Engineer: The target is large ribosomal subunit protein uL23 from a Candidatus Saccharibacteria bacterium: MTPITLKPVITEKSMTMAAKGVYMFDVNPRANKPLIATAVKDQFKVDATQVRILIIKGKVKKFKGVEGQRKDKKRAYVTVKKGQKIAVFEINEEAK

The starting nanobody, numbered sequentially along its chain, is: EVQLVESGGGLVQAGGSLRLSCVASGIDLSKYAIAWYRQPPGNERDWVATIWKRRTGYADSVKGRFTVSRDNAKNTLYLQMNSLEPEDTATYYCWDMDNDIWGQGTLVTVSS

Where do they meet?

Analyst: The nanobody's CDR3 lies against target Lys7, Pro8 and Ile10, and CDR1 also reaches Ile10. CDR2 covers target residues 10 to 12, Met15 and residues 91 to 93, while framework Trp47 rests on the target's helical Ala87 and Val88. Every structure and binding effect here is computed, not measured.

Engineer: What happens with arginine in place of Gly57 and threonine in place of Asp98?

Analyst: The mutant underperforms badly in silico, with no reliable pose. In the parent, Gly57 grazes target Glu90 and Ile91, and Asp98 grazes target Ile10. Arginine may not fit, but either mutation could be responsible.

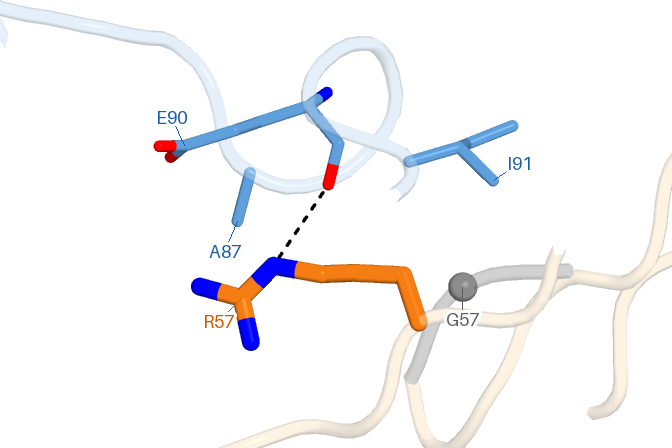
Arginine in place of Gly57 near target Ala87, Glu90 and Ile91, with old side chains gray, new ones orange and target residues blue. Each close-up shows one of several predicted models, with close polar atoms joined by dashes; the text goes by what most predictions agree on, which may be fewer bonds.

Engineer: And valine in place of Thr56, with arginine in place of Asn99?

Analyst: It performs about like the parent in silico. Val56 keeps the backbone hydrogen bond to target Asn92 and adds one to Glu93, but the salt bridges of binder Arg54 and Arg55 disappear, perhaps offsetting that. Position 99 makes no lasting contact either way.

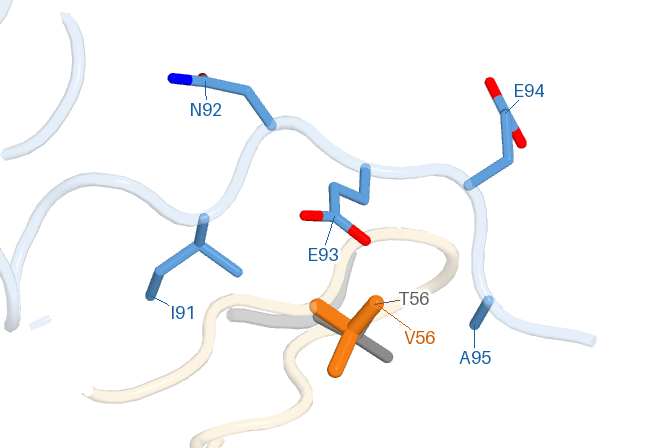
Valine in place of Thr56, beside target residues Ile91 to Ala95.

Engineer: Leucine in place of Lys53, plus arginine in place of Gly57?

Analyst: The modelled interface deteriorates sharply, leaving no trustworthy pose. Leucine cannot form Lys53's salt bridge to target Glu12, though the recurrence of Arg57 casts suspicion on that position.

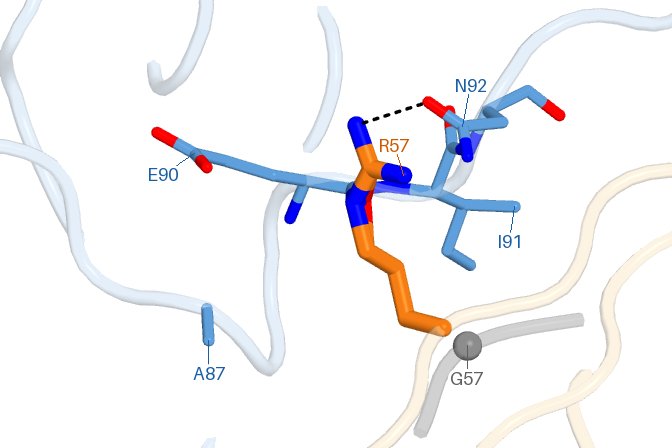
Arginine in place of Gly57, near target Ala87, Glu90, Ile91 and Asn92.

Engineer: What about phenylalanine in place of Tyr32 and glutamate in place of Gly57?

Analyst: This is expected to be a much weaker binder, again without a dependable pose. Tyr32 has no steady contact to lose. With both charges faring poorly at 57, I infer a need for glycine's smallness or flexibility, although no mutant isolates it.

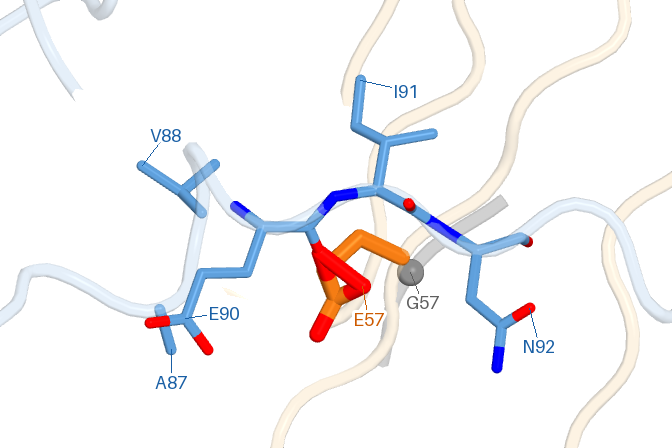
Glutamate in place of Gly57, near target Val88, Glu90 and Ile91.

Engineer: Isoleucine in place of Trp52?

Analyst: It underperforms severely in silico and finds no convincing pose. Trp52 of CDR2 spans target Ile10, Thr11, Glu12, Met15 and Ile91. A smaller, branched side chain probably cannot replace that broad ring.

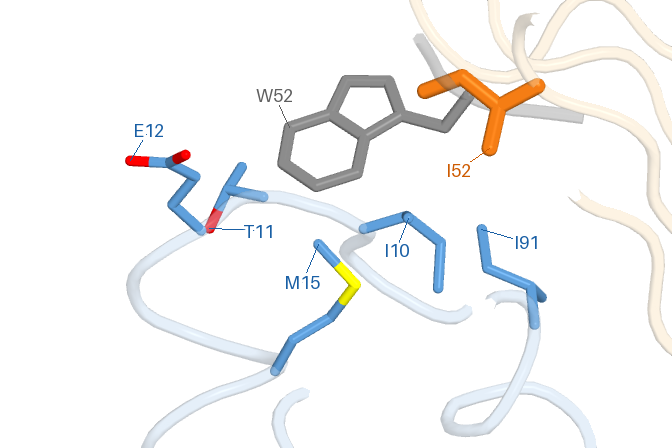
Isoleucine in place of Trp52, facing target Ile10, Glu12, Met15 and Ile91.

Engineer: Leucine in place of Ile27, with asparagine in place of Thr50?

Analyst: The modelled interface deteriorates. Position 27 stays off the target, while position 50 trades packing on target Ile91 for a hydrogen bond to the backbone of Val88. Binder Arg54 also swaps its salt bridge to target Glu93 for a backbone bond to Glu94. A more polar residue may suit this greasy patch poorly.

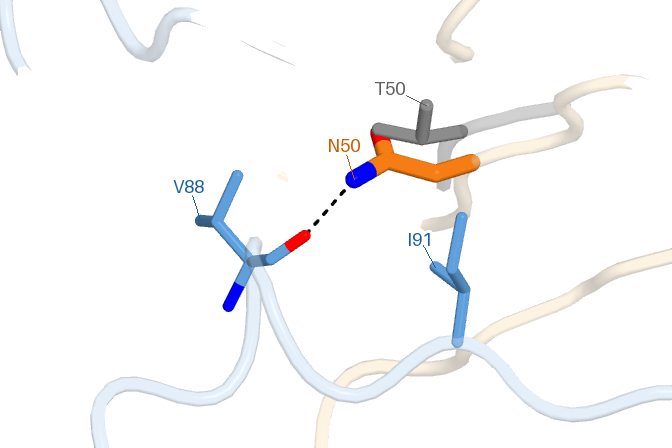
Asparagine in place of Thr50, beside target Val88 and Ile91.

Engineer: Tyrosine in place of Ala33?

Analyst: A far weaker binder is expected, with no credible pose. Ala33 of CDR1 sits against target Ile10, in a space that probably cannot hold a ring.

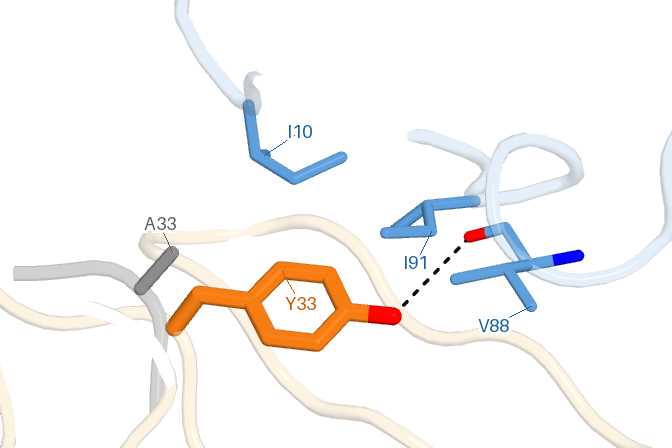
Tyrosine in place of Ala33, near target Ile10, Val88 and Ile91.

Engineer: Aspartate in place of Gly26 and arginine in place of Lys53?

Analyst: The modelled interface is essentially unchanged. Arginine keeps the positive charge and the salt bridge to target Glu12, and position 26 remains out of contact.

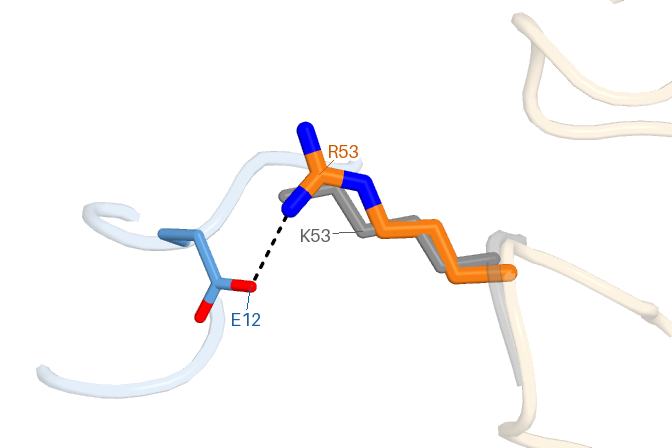
Arginine in place of Lys53, beside target Glu12.

Engineer: Isoleucine in place of Thr56?

Analyst: It roughly matches the parent in silico. The backbone hydrogen bond shifts from target Asn92 to Glu93, and Ile56 meets target Ala95, while binder Trp52, Arg54 and Arg55 lose some contacts. Pairing through the backbone may explain the tolerance.

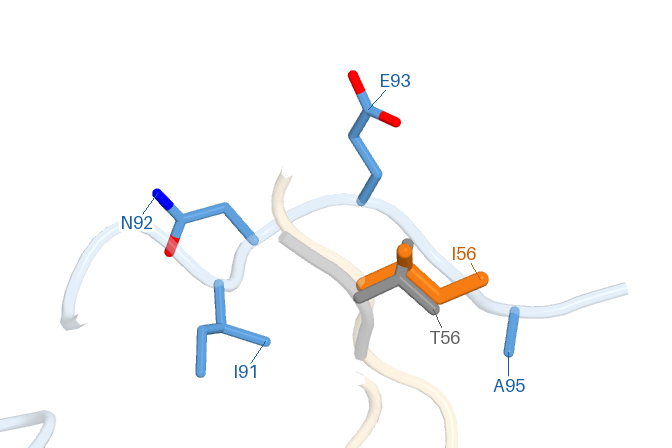
Isoleucine in place of Thr56, near target Asn92, Glu93 and Ala95.

Engineer: Leucine in place of Arg55?

Analyst: This mutant outperforms in silico and becomes the parent. Arg55 pairs with target Glu12 and leans on Ile91 and Asn92; leucine gives up the salt bridge and nestles against Ile91 and Glu94. Binder Arg54 loses its salt bridge too, but its backbone now bonds to target Ala95, and binder Thr56 bonds to target Glu93. Nonpolar packing and longer backbone pairing seem to outweigh the lost charge pairs.

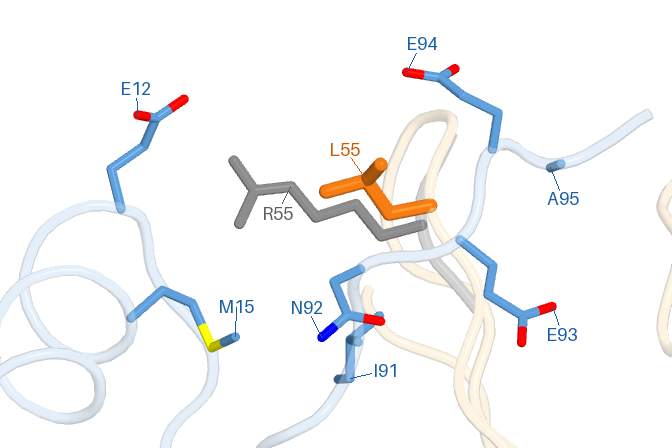
Leucine in place of Arg55, among target Glu12, Met15, Ile91 and Glu94.

Engineer: Isoleucine in place of Leu55?

Analyst: The modelled interface deteriorates drastically, and no pose is reliable. Leucine and arginine are both unbranched at the first side-chain carbon, so isoleucine's branch there may disturb the fit against target Ile91 and Glu94.

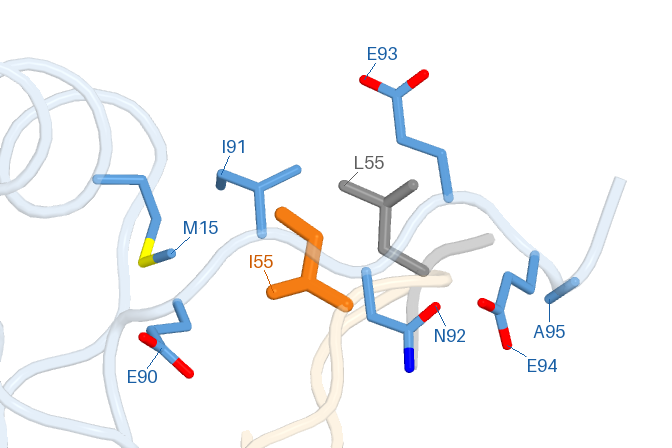
Isoleucine in place of Leu55, near target Met15, Ile91 and Glu94.

Engineer: Glutamate in place of Asp100?

Analyst: It is expected to be a much weaker binder. Asp100 of CDR3 only brushes target Lys7. The longer glutamate forms a salt bridge with that lysine but also approaches target Asp26, and repulsion may outweigh the gain.

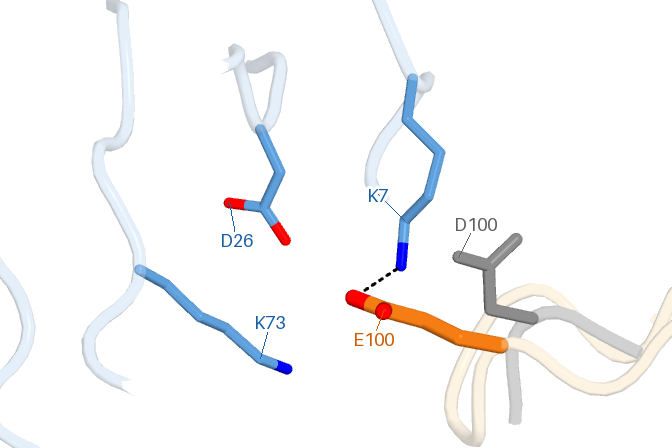
Glutamate in place of Asp100, near target Lys7, Asp26 and Lys73.

Engineer: Phenylalanine in place of Trp52, with arginine in place of Leu55?

Analyst: The pair underperforms in silico. Phenylalanine keeps tryptophan's contacts and adds target Ile91. Arg55 regains target Glu12, but the backbone bonds to target Glu93 and Ala95 vanish. Undoing the leucine could explain the loss, so phenylalanine's own effect is unclear.

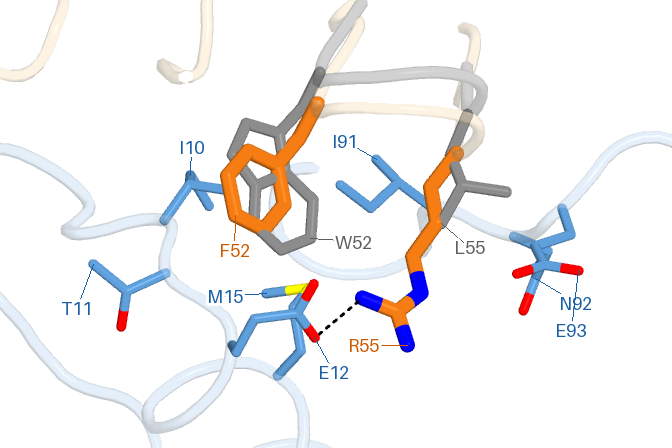
Phenylalanine in place of Trp52 and arginine in place of Leu55, near target Ile10, Glu12, Met15 and Ile91.

Engineer: Valine in place of Thr56, with asparagine in place of Asp98?

Analyst: The modelled interface improves, and both mutations carry forward into the parent. Val56 lacks threonine's hydroxyl bond but keeps the backbone pairing with target Asn92 and Glu93. Where Asp98 skims target Lys7 and Ile10, asparagine, a hydrogen-bond donor, bonds to Ile10's backbone. Binder Asp100 gains a salt bridge to Lys7 as binder Met97 loses its bond there, and framework Thr67 reaches target Lys96. Neither mutation can take sole credit.

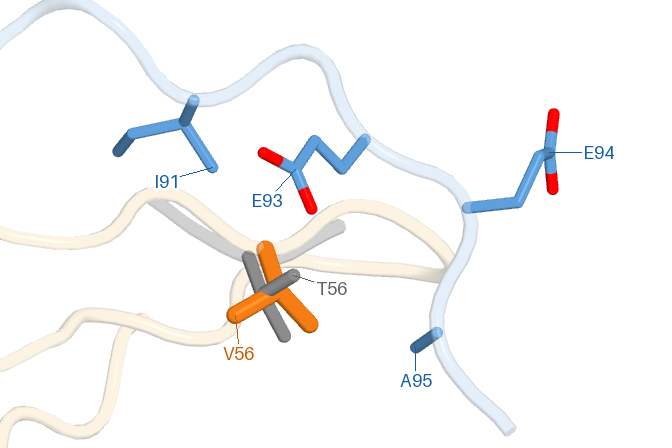
Valine in place of Thr56, beside target Ile91, Glu93, Glu94 and Ala95.

Engineer: Aspartate in place of Trp52?

Analyst: It underperforms heavily in silico, with no believable pose. The ring covering target Ile10, Thr11, Glu12 and Met15 gives way to a small acid, which probably packs poorly and repels Glu12.

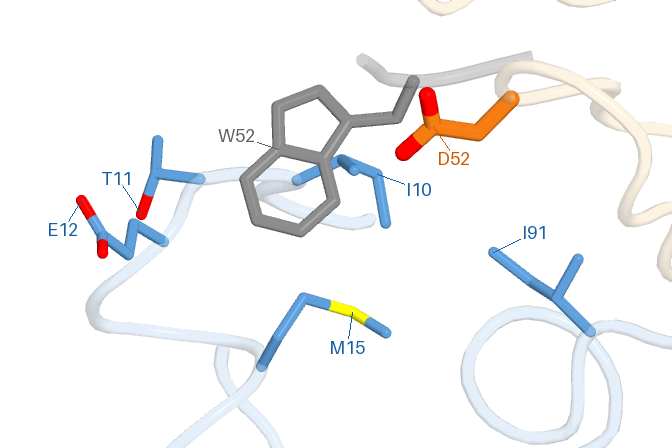
Aspartate in place of Trp52, facing target Ile10, Thr11, Glu12 and Met15.

Engineer: Serine in place of Arg54?

Analyst: Predicted binding stays about the same. The bond to target Ala95 runs through the backbone, so serine keeps it. Binder Ile51 and Thr67 lose contact with target Ala95 and Lys96, at little apparent cost.

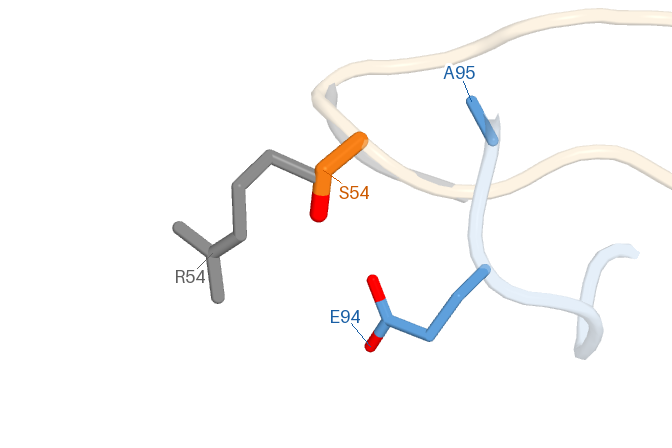
Serine in place of Arg54, beside target Glu94 and Ala95.

Engineer: Serine in place of Arg54, plus glycine in place of Tyr58?

Analyst: The modelled interface holds level. Ser54 adds a hydrogen bond to target Glu94. Tyr58's contact with target Glu93 goes, but binder Val56 now leans there, perhaps compensating.

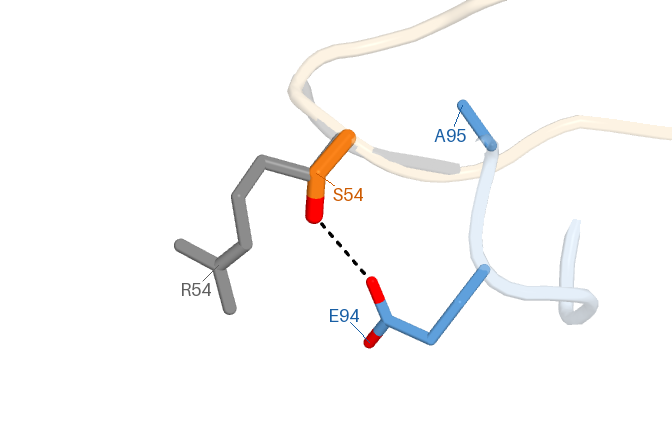
Serine in place of Arg54, near target Glu94 and Ala95.

Engineer: Glutamine in place of Lys53, with serine in place of Arg54?

Analyst: It ties with the parent in silico. Ser54 keeps the backbone bond, while Gln53 hardly reaches target Glu12, so that salt bridge looks dispensable here.

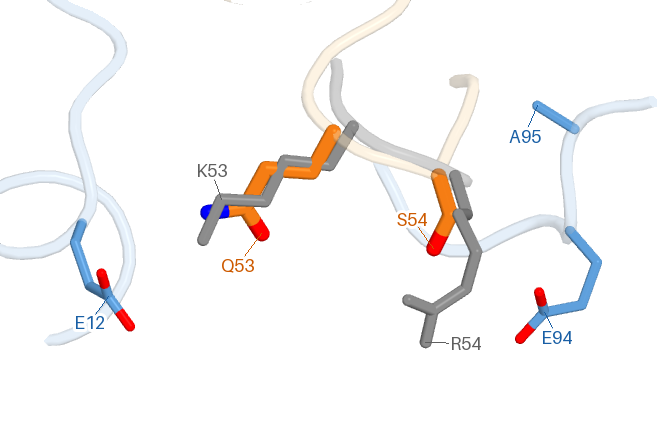
Glutamine in place of Lys53 and serine in place of Arg54, near target Glu12, Glu94 and Ala95.

Engineer: Phenylalanine in place of Tyr58 and methionine in place of Asp100?

Analyst: A considerably weaker binder is expected. Met100 touches target Lys7 without a salt bridge, binder Trp95 slips from Lys7 to Pro8, and Phe58 largely withdraws from target Glu93. Since glycine is tolerated at 58, I suspect position 100, though the effects are not separated.

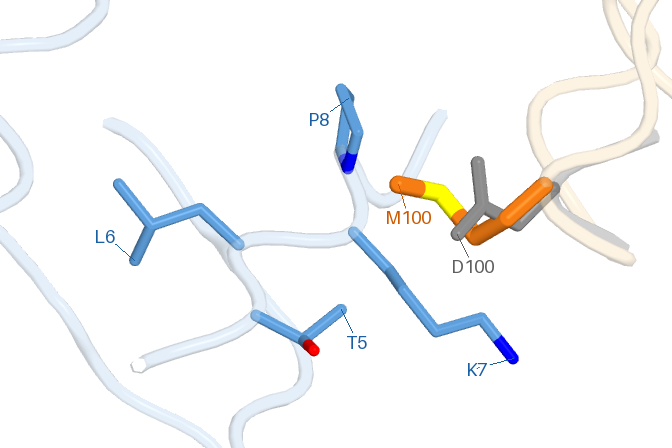
Methionine in place of Asp100 near target Leu6, Lys7 and Pro8, with the old binder laid onto the new pose.

Engineer: Which design comes out best?

Analyst: The one with Leu55, Val56 and Asn98. It has a confident modelled interface and is expected to be a far stronger binder than the starting nanobody: EVQLVESGGGLVQAGGSLRLSCVASGIDLSKYAIAWYRQPPGNERDWVATIWKRLVGYADSVKGRFTVSRDNAKNTLYLQMNSLEPEDTATYYCWDMNNDIWGQGTLVTVSS

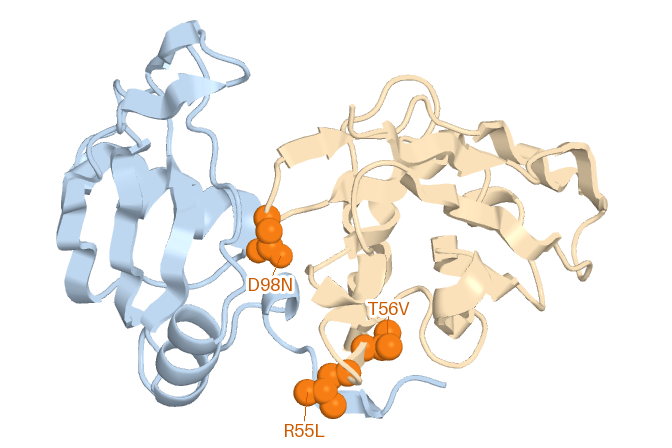
The whole final complex, with the target pale blue, the binder pale orange and side chains that differ from the start as orange spheres.

Engineer: What does this target want from a binder?

Analyst: The predictions favor a broad aromatic at binder position 52, over target residues 10 to 12 and Met15, and leucine at 55 against target Ile91. They favor CDR2 backbone pairing along target Asn92 to Ala95, with side-chain latitude at binder 53, 54 and 56. Binder Trp47 and Thr50 cover target Ala87, Val88 and Ile91. In CDR3, the favored design has Trp95 and Met97 for packing, Asn98 bonding to target Ile10's backbone, and the short Asp100 at target Lys7.

They argue against bulk at binder 33 and probably 57, isoleucine at 52 or 55, an acid at 52, and a longer acid or, tentatively, a nonpolar residue at 100. Close fit appears to matter more than extra salt bridges.